# Side-chain replacements in a minibinder against the NUDIX hydrolase YjhB

The starting design is an 85-residue helical minibinder set against YjhB, a NUDIX-family ADP-ribose pyrophosphatase from Micromonosporaceae. All structures and effects on binding come from prediction, not from laboratory measurement.

Target: MIRHFTSSAIVFNDEGHVLLVHHNKIDQWLYPGGHVDPNEDPAEAALREVHEETGIIADILGPQPFRHPAVRSIPSPFAIIEMDIEDRKVGPHRHIDFVYVCQAAGGDLAAQVEEVGGARWVPVENMAALRTPAELPALVSEAARLIPQPA

Starting design: MEAYPEEDRAIIEKLYRRFKALHERNPSPETAALYRVAMVARRKGYYSLMVGDAFEGAAKLVTDPETKRDLLYLAERFDERGDFG

Predicted starting complex, target first:
């Protein structure tokens, strides 16, 4: 079974809403993400996909990285998950997805253009009404526990 | 991931230059979306199903027959050869 590596970002704003992108052909809302490009680490890929797909600049949340003068540490993903992908040309294969939890730190949300798809800030409680991959609402709920809550 | 042949790369480069100029001259949500799709395809250098879907959608925003044909041609190429994600 062929496996591909992808990176995704669960991005929250100051209101605790999550950034989702609608993909018209499959009629599903997904968090931003895509394949890790050559010479790119998974954290770089996640942040690049967020910016390319939505216009948002995000910061990765997570524990302090390992530090040693001999290496550069890459942020650890929040989760690493594998999912089955059906693809007409490549056939059945799997994606191993590095999932990062992020906070929006800048940029402007690209205007939604229905024909091309679009990005939206979605309150976590509203996700049950959207068509999403089956695991997405649960994963977002766990990720939301990492976000600082206003007093 | 399959690299673009010269023919497809040339069309993508043409769309990129055209949509970049259009957006710079007439900024709008639609021209930003056209520019973004072409920019992503150009940067990736490989086929993606999601980019192909975006080309198909972009064709609905364009009235120029040549540009529409180019977008629909690429949409089909990406559908035939692209990976999900």
């Amino acid at each position: 079974m062929i496996r591909h590596f992808t990176s995704s970002a669960i991005v929250f704003n100051d209101e605790g809403h999550v950034l989702l992108v609608h993909h018209n052909k499959i009629d599903q809302w997904l968090y931003p993400g895509g394949h890790v490009d050559p010479n790119e680490d998974p954290a770089e890929a996640a942040l690049r996909e967020v910016h390319e797909e939505t216009g948002i600049i995000a910061d990765i949340l997570g524990p302090q990285p390992f530090r040693h003068p001999a290496v550069r540490s890459i942020p650890s993903p929040f989760a690493i998950i594998e999912m089955d992908i059906e693809d007409r040309k490549v056939g059945p294969h799997r994606h191993i997805d590095f999932v990062y939890v992020c906070q929006a730190a800048g940029g402007d949300l690209a205007a939604q253009v229905e024909e091309v798809g679009g990005a939206r800030w979605v309150p976590v409680e509203n996700m049950a009404a959207l068509r999403t991959p089956a695991e997405l609402p649960a994963l977002v709920s766990e990720a939301a526990r990492l976000i600082p809550q206003p007093a | 991931m399959e690299a673009y042949p010269e023919e497809d790369r040339a069309i993508i480069e043409k769309l990129y230059r055209r949509f970049k100029a259009l957006h710079e001259r007439n900024p709008s949500p639609e021209t930003a979306a056209l520019y973004r799709v072409a920019m992503v395809a150009r940067r990736k250098g490989y086929y993606s199903l999601m980019v192909g879907d975006a080309f198909e959608g972009a064709a609905k925003l364009v009235t120029d027959p040549e540009t529409k044909r180019d977008l629909l041609y690429l949409a089909e190429r990406f559908d035939e050869r692209g990976d999900f994600g």

The binder's second helix lies along the target's Glu49 and Glu52 and reaches Val113 and Val116. Its third helix meets target His23, Lys25 and Glu115, while its C-terminal tail rests near His35, Ile85 and His95. Replacements are always in the binder, and each design is compared with the parent, the best design so far.

## 1. M50G and D83N

The likely result of M50G with D83N is a large loss of affinity. In the parent, Met50 packs against target His23, and Asp83 hydrogen-bonds to target His4, His35 and His93. The variant has no reliable placement, so the loss cannot be traced to particular contacts.

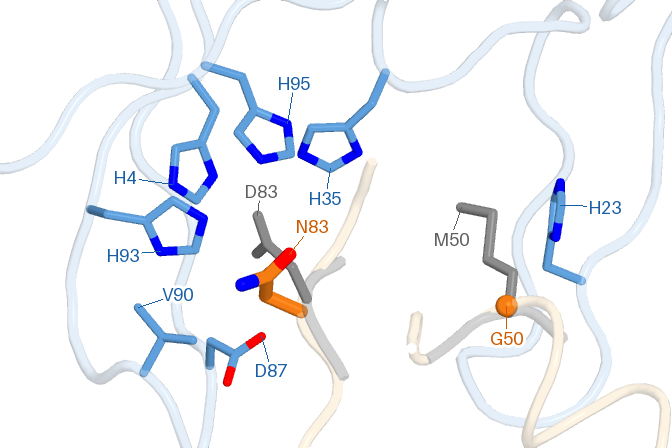
D83N and M50G overlaid on the parent's pose near target His23 and His35, with old side chains gray, new ones orange and target residues blue. Here and below, any dashes link polar atoms that lie close in one sampled model; the text goes by what most predictions agree on, which may be fewer bonds.

## 2. A33V and L61N

In the A33V/L61N design, the modelled interaction is preserved. Val33 keeps target Val116 and exchanges Val113 for Gln112, whereas Asn61 gives up leucine's packing on target Val113 and Glu115. A new salt bridge from binder Lys44 to target Glu52 may compensate. The parent stays.

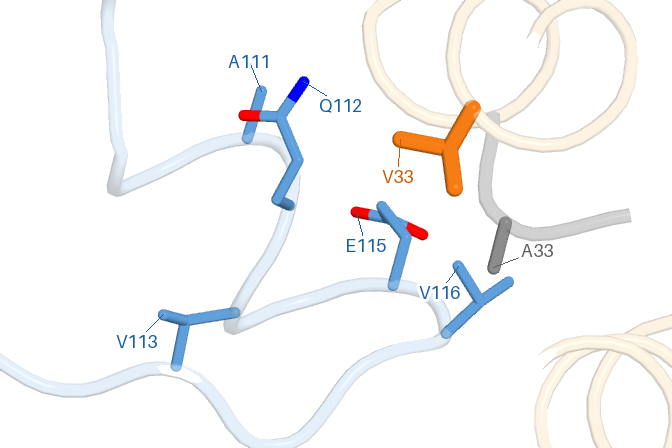
A33V beside target Gln112, Val113 and Val116.

## 3. D53F, F84W and G85F

After D53F, F84W and G85F, predicted binding is essentially unchanged. Phe53 trades a salt bridge with target Lys25 for packing on Lys25 and Ile26. Trp84 shifts from target His95 toward Ile26, and Phe85 covers target Thr6, Gly33 and Gly34. The added packing may just offset the lost polar bonds, and none of the three is kept.

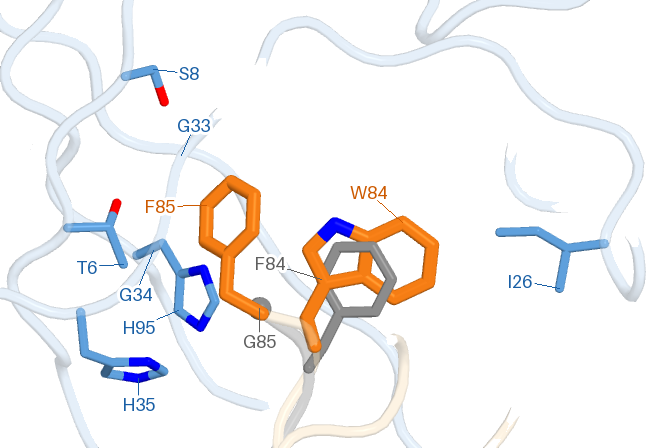
F84W and G85F among target Thr6, Ile26, Gly34 and His95.

## 4. K60Y, D79Y and R81W

Binding under K60Y, D79Y and R81W is predicted to be impaired. Tyr60 packs on target Glu115 as lysine did, Tyr79 settles against target Lys25, and Trp81, like arginine, only grazes target Lys89. Binder Ala33 loses target Val116, but the contacts do not clearly explain the decline.

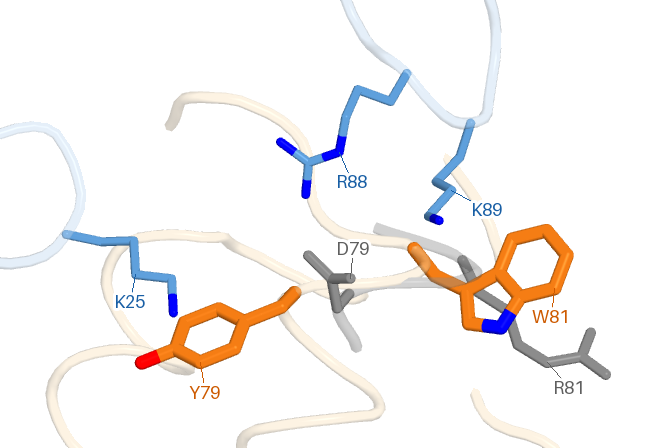
D79Y and R81W near target Lys25, Arg88 and Lys89.

## 5. A33M, R36E and G82L

A33M, R36E and G82L together probably cost a great deal of affinity. No dependable pose emerges. The parent's Ala33 fits against target Val113 and Val116, while Arg36 and Gly82 make only glancing contact. Glu36 might be repelled by target Glu52, though the three effects cannot be separated.

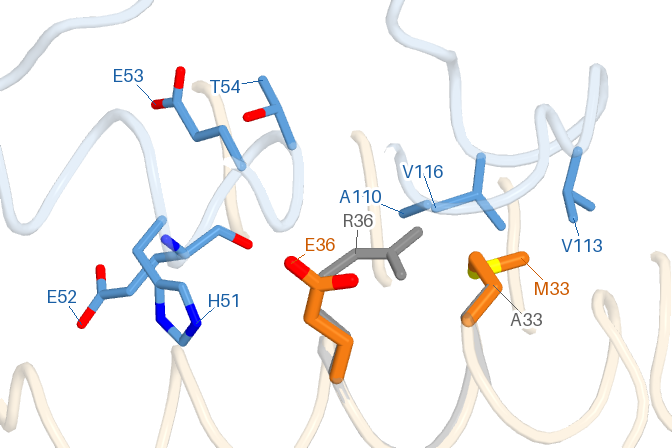
A33M and R36E overlaid on the parent's pose near target Glu52, Val113 and Val116.

## 6. K60R and D83N

In the K60R/D83N design, the predicted interaction is greatly weakened, again without a trustworthy pose. Arginine retains the charge of Lys60, which lies against target Glu115. Suspicion therefore falls on Asn83, shared with design 1, whose amide may suit the target's histidines poorly; it is never tested alone.

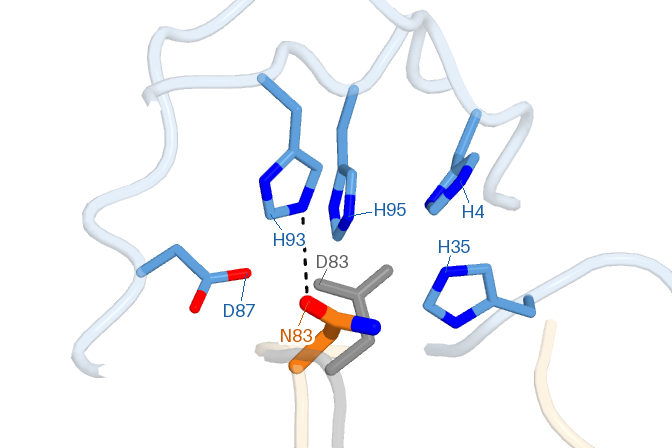
D83N near target His4, His35 and His93.

## 7. E30N and D83S

After E30N and D83S, computed binding stays about level, and the parent is retained. Position 30 still only brushes target Val113. Ser83 abandons the histidine hydrogen bonds but also removes a negative charge beside target Asp87. Those bonds thus appear dispensable, and their loss alone cannot explain the Asn83 designs.

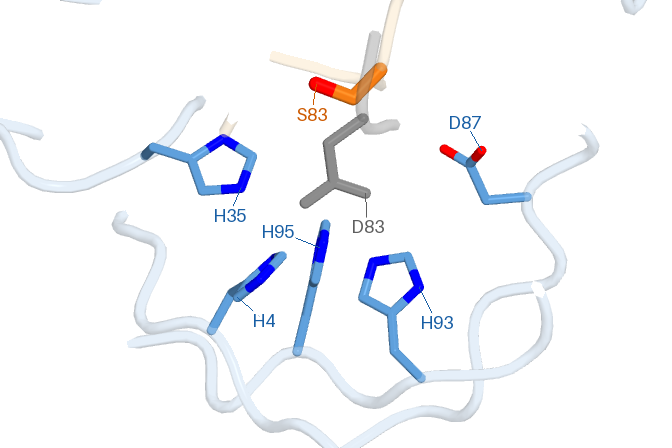
D83S near target His35, Asp87 and His93.

## 8. E30L and D53Q

Binding under E30L and D53Q is predicted to be greatly improved. Leu30 hardly reaches target Val113. Gln53 relinquishes the salt bridge to target Lys25, instead hydrogen-bonding to the backbone of His22 and Asn24 and packing on His23 and Asn24. Binder Phe84 also gains target His23 and Leu30. The longer, neutral amide, able to donate hydrogen bonds, is the likelier contributor, although it is not isolated. This design becomes the parent.

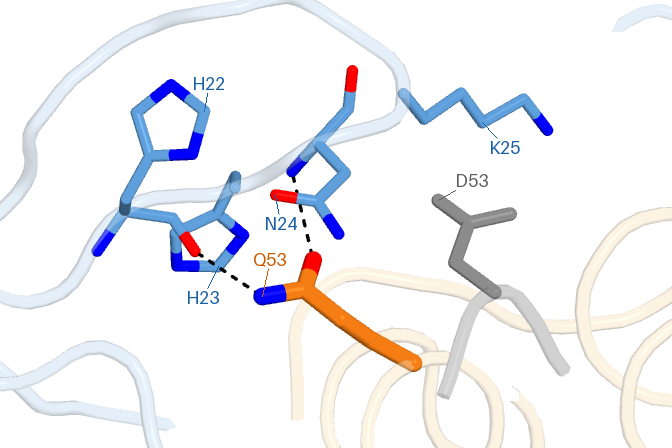
D53Q beside target His22, His23, Asn24 and Lys25.

## 9. A33M and L61N

The probable effect of A33M with L61N is a loss of affinity. Met33 holds target Val116 but not Val113, Asn61 no longer packs on target Glu115, and binder Phe84 leaves target His23 and Leu30. Since Asn61 was tolerated alongside Val33, albeit in an earlier parent, methionine may be too long here.

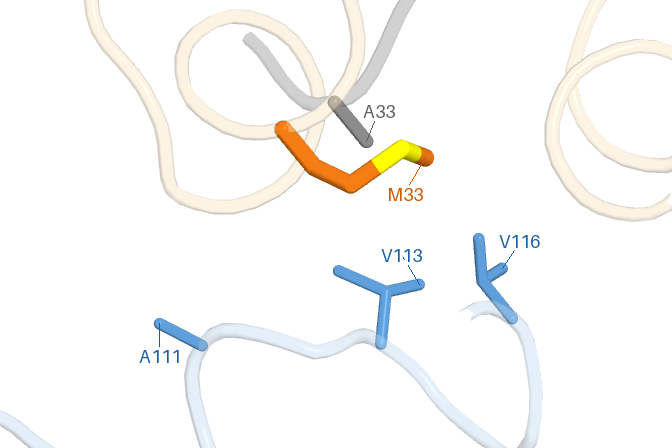
A33M near target Val113 and Val116.

## 10. Q53R and E80D

In the Q53R/E80D design, the modelled interaction is much weaker. Arg53 keeps the backbone bond to target His22 but loses that to Asn24, along with the His23 packing, and extends to Gly117. Asp80 gives up only a marginal contact with target Lys89, which suggests that arginine's poorer fit matters more.

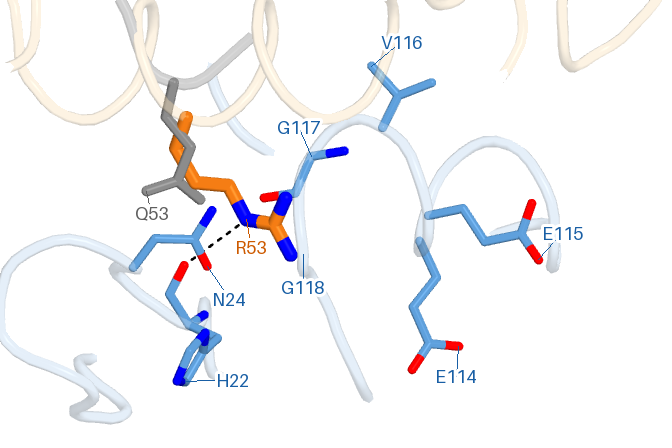
Q53R near target His22, Asn24 and Gly117.

## 11. D83S and F84H

After D83S and F84H, predicted binding is reduced. Ser83 drops the hydrogen bonds to target His4, His93 and His95. Phe84 had rested on target His23, Ile26, Leu30 and His95, whereas the more polar His84 turns to Asp87. Ser83 was tolerated earlier, so the vacated hydrophobic patch is the likelier cause.

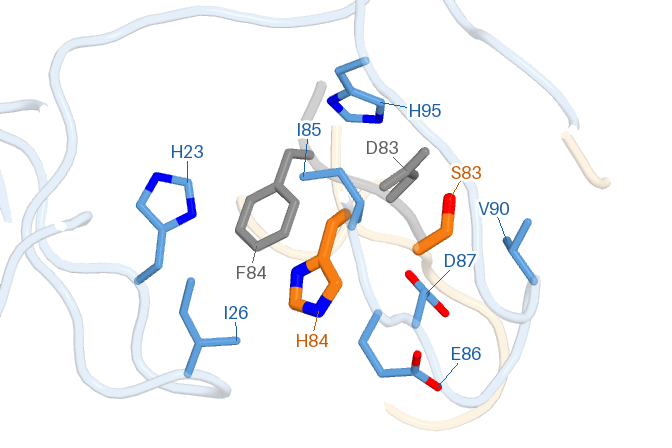
F84H and D83S near target His23, Ile26, Asp87 and His95.

## 12. R36I and R43E

Binding under R36I and R43E is expected to be severely impaired. Ile36 cannot reproduce arginine's hydrogen bond to the backbone of target Glu52. Glu43 forfeits salt bridges to target Asp37 and Glu52 and finds no stable partner. This acidic surface appears to call for positive charge.

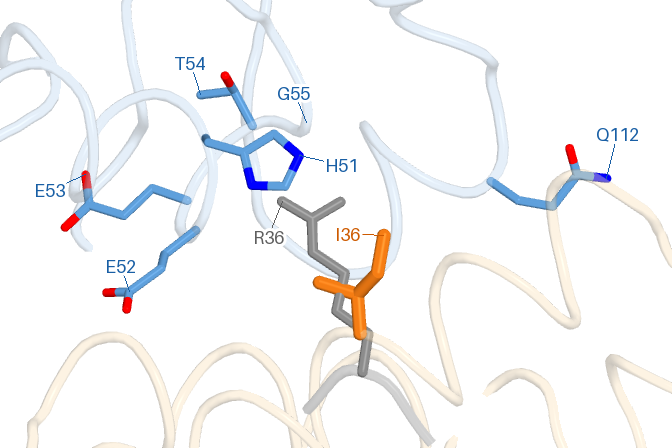
R36I near target His51, Glu52 and Gly55.

## 13. M50L and R81H

M50L with R81H probably brings a gain in affinity. Where methionine touched only target His23, branched Leu50 also packs on Val21 and Glu53. His81 lies closer against target Lys89 and carries less positive charge than arginine. Either may help, even though binder Phe84 loses target His23 and Leu30. Both pass into the new parent.

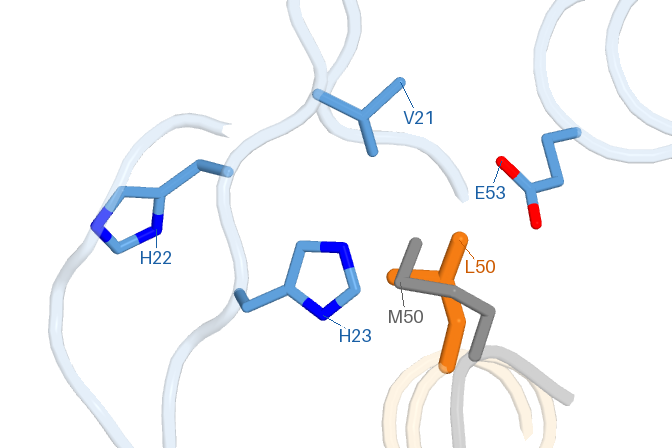
M50L against target Val21, His23 and Glu53.

## 14. Q53R and D79A

In the Q53R/D79A design, the computed interaction is sharply weakened. Arg53 adds hydrogen bonds to the backbone of target Val116 and Gly117, yet again loses the Asn24 backbone bond and His23 packing. Ala79 keeps a backbone bond to target Lys25 but not the salt bridge. Arginine's extra bonds apparently cannot offset these losses.

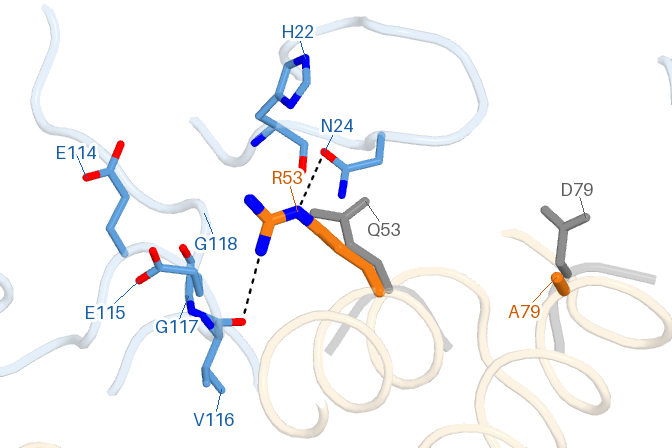
Q53R and D79A, with target His22, Asn24, Val116 and Gly117.

## 15. K44E and F84N

After K44E and F84N, modelled binding is reduced. Glu44 exchanges a salt bridge with target Glu49 for one with Arg48, but sits near the like-charged Glu52. Asn84 bonds to the backbone of target Glu86 instead of packing on Ile26 and Ile85, consistent with a preference for a hydrophobic ring.

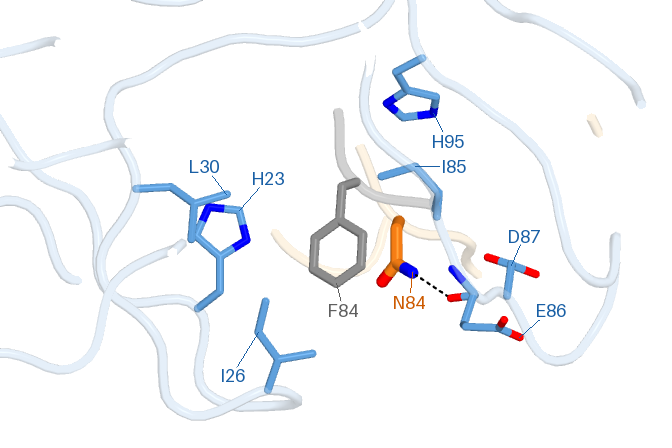
F84N near target Ile26, Ile85 and Glu86.

## 16. Y4P, V40A and G85D

Binding under Y4P, V40A and G85D is predicted to be improved. Position 4 has no persistent target contact before or after, and Ala40 packs on target Glu52 as valine did. Asp85 retains glycine's backbone bond to target His35, adds hydrogen bonds to that residue's backbone and ring, and packs on Gly34. These may outweigh repulsion from target Glu49 and Glu53, though binder Arg36 also gains packing on target His51 and Glu52. All three replacements enter the parent.

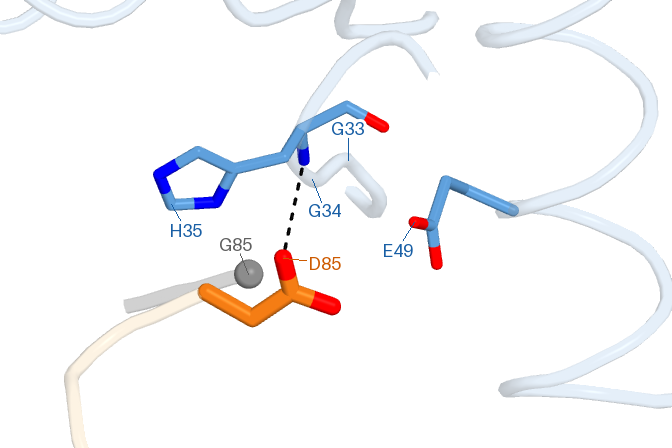
G85D beside target Gly34, His35 and Glu49.

## 17. R43E and D85K

R43E with D85K probably causes a large loss of affinity. Glu43 again surrenders the salt bridges to target Asp37 and Glu52. Lys85 leaves target His35 for a hydrogen bond to Ser8 and packing on Gly33. Because R43E also appears in design 12, lysine's share is uncertain.

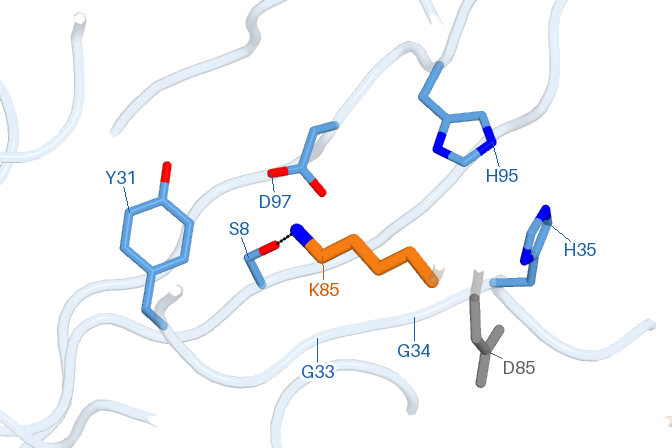
D85K near target Ser8, Gly33 and His35.

## What the predictions favor

Design 16 is the best overall, carrying Y4P, E30L, V40A, M50L, D53Q, R81H and G85D. Its interface is confidently modelled, and its predicted binding is far better than that of the start.

Final design: MEAPPEEDRAIIEKLYRRFKALHERNPSPLTAALYRVAMAARRKGYYSLLVGQAFEGAAKLVTDPETKRDLLYLAERFDEHGDFD

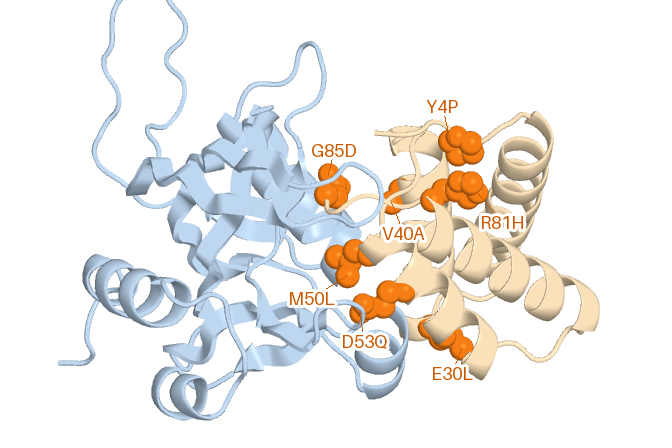
The final complex, with the target pale blue, the binder pale orange and side chains that differ from the start as orange spheres.

The predictions favor a binder that engages three regions. Along the target's Asp37, Glu49 and Glu52, they favor basic side chains: Arg36, Arg43 and Lys44. At target Val21 to Asn24, they favor hydrophobic Leu50 and a neutral Gln53 that bonds to the backbone. In the tail, they favor an aromatic residue at 84 against target His23, Leu30 and Ile85, and Asp85 bonded to target His35. A small side chain at binder position 33 suits target Val113.

The models disfavor glutamate at binder positions 36, 43 and 44, arginine at 53, methionine at 33, asparagine at 83, and histidine or asparagine at 84. Because every replacement is made alongside others, these preferences remain inferences, best supported where they recur, as at 43 and 53.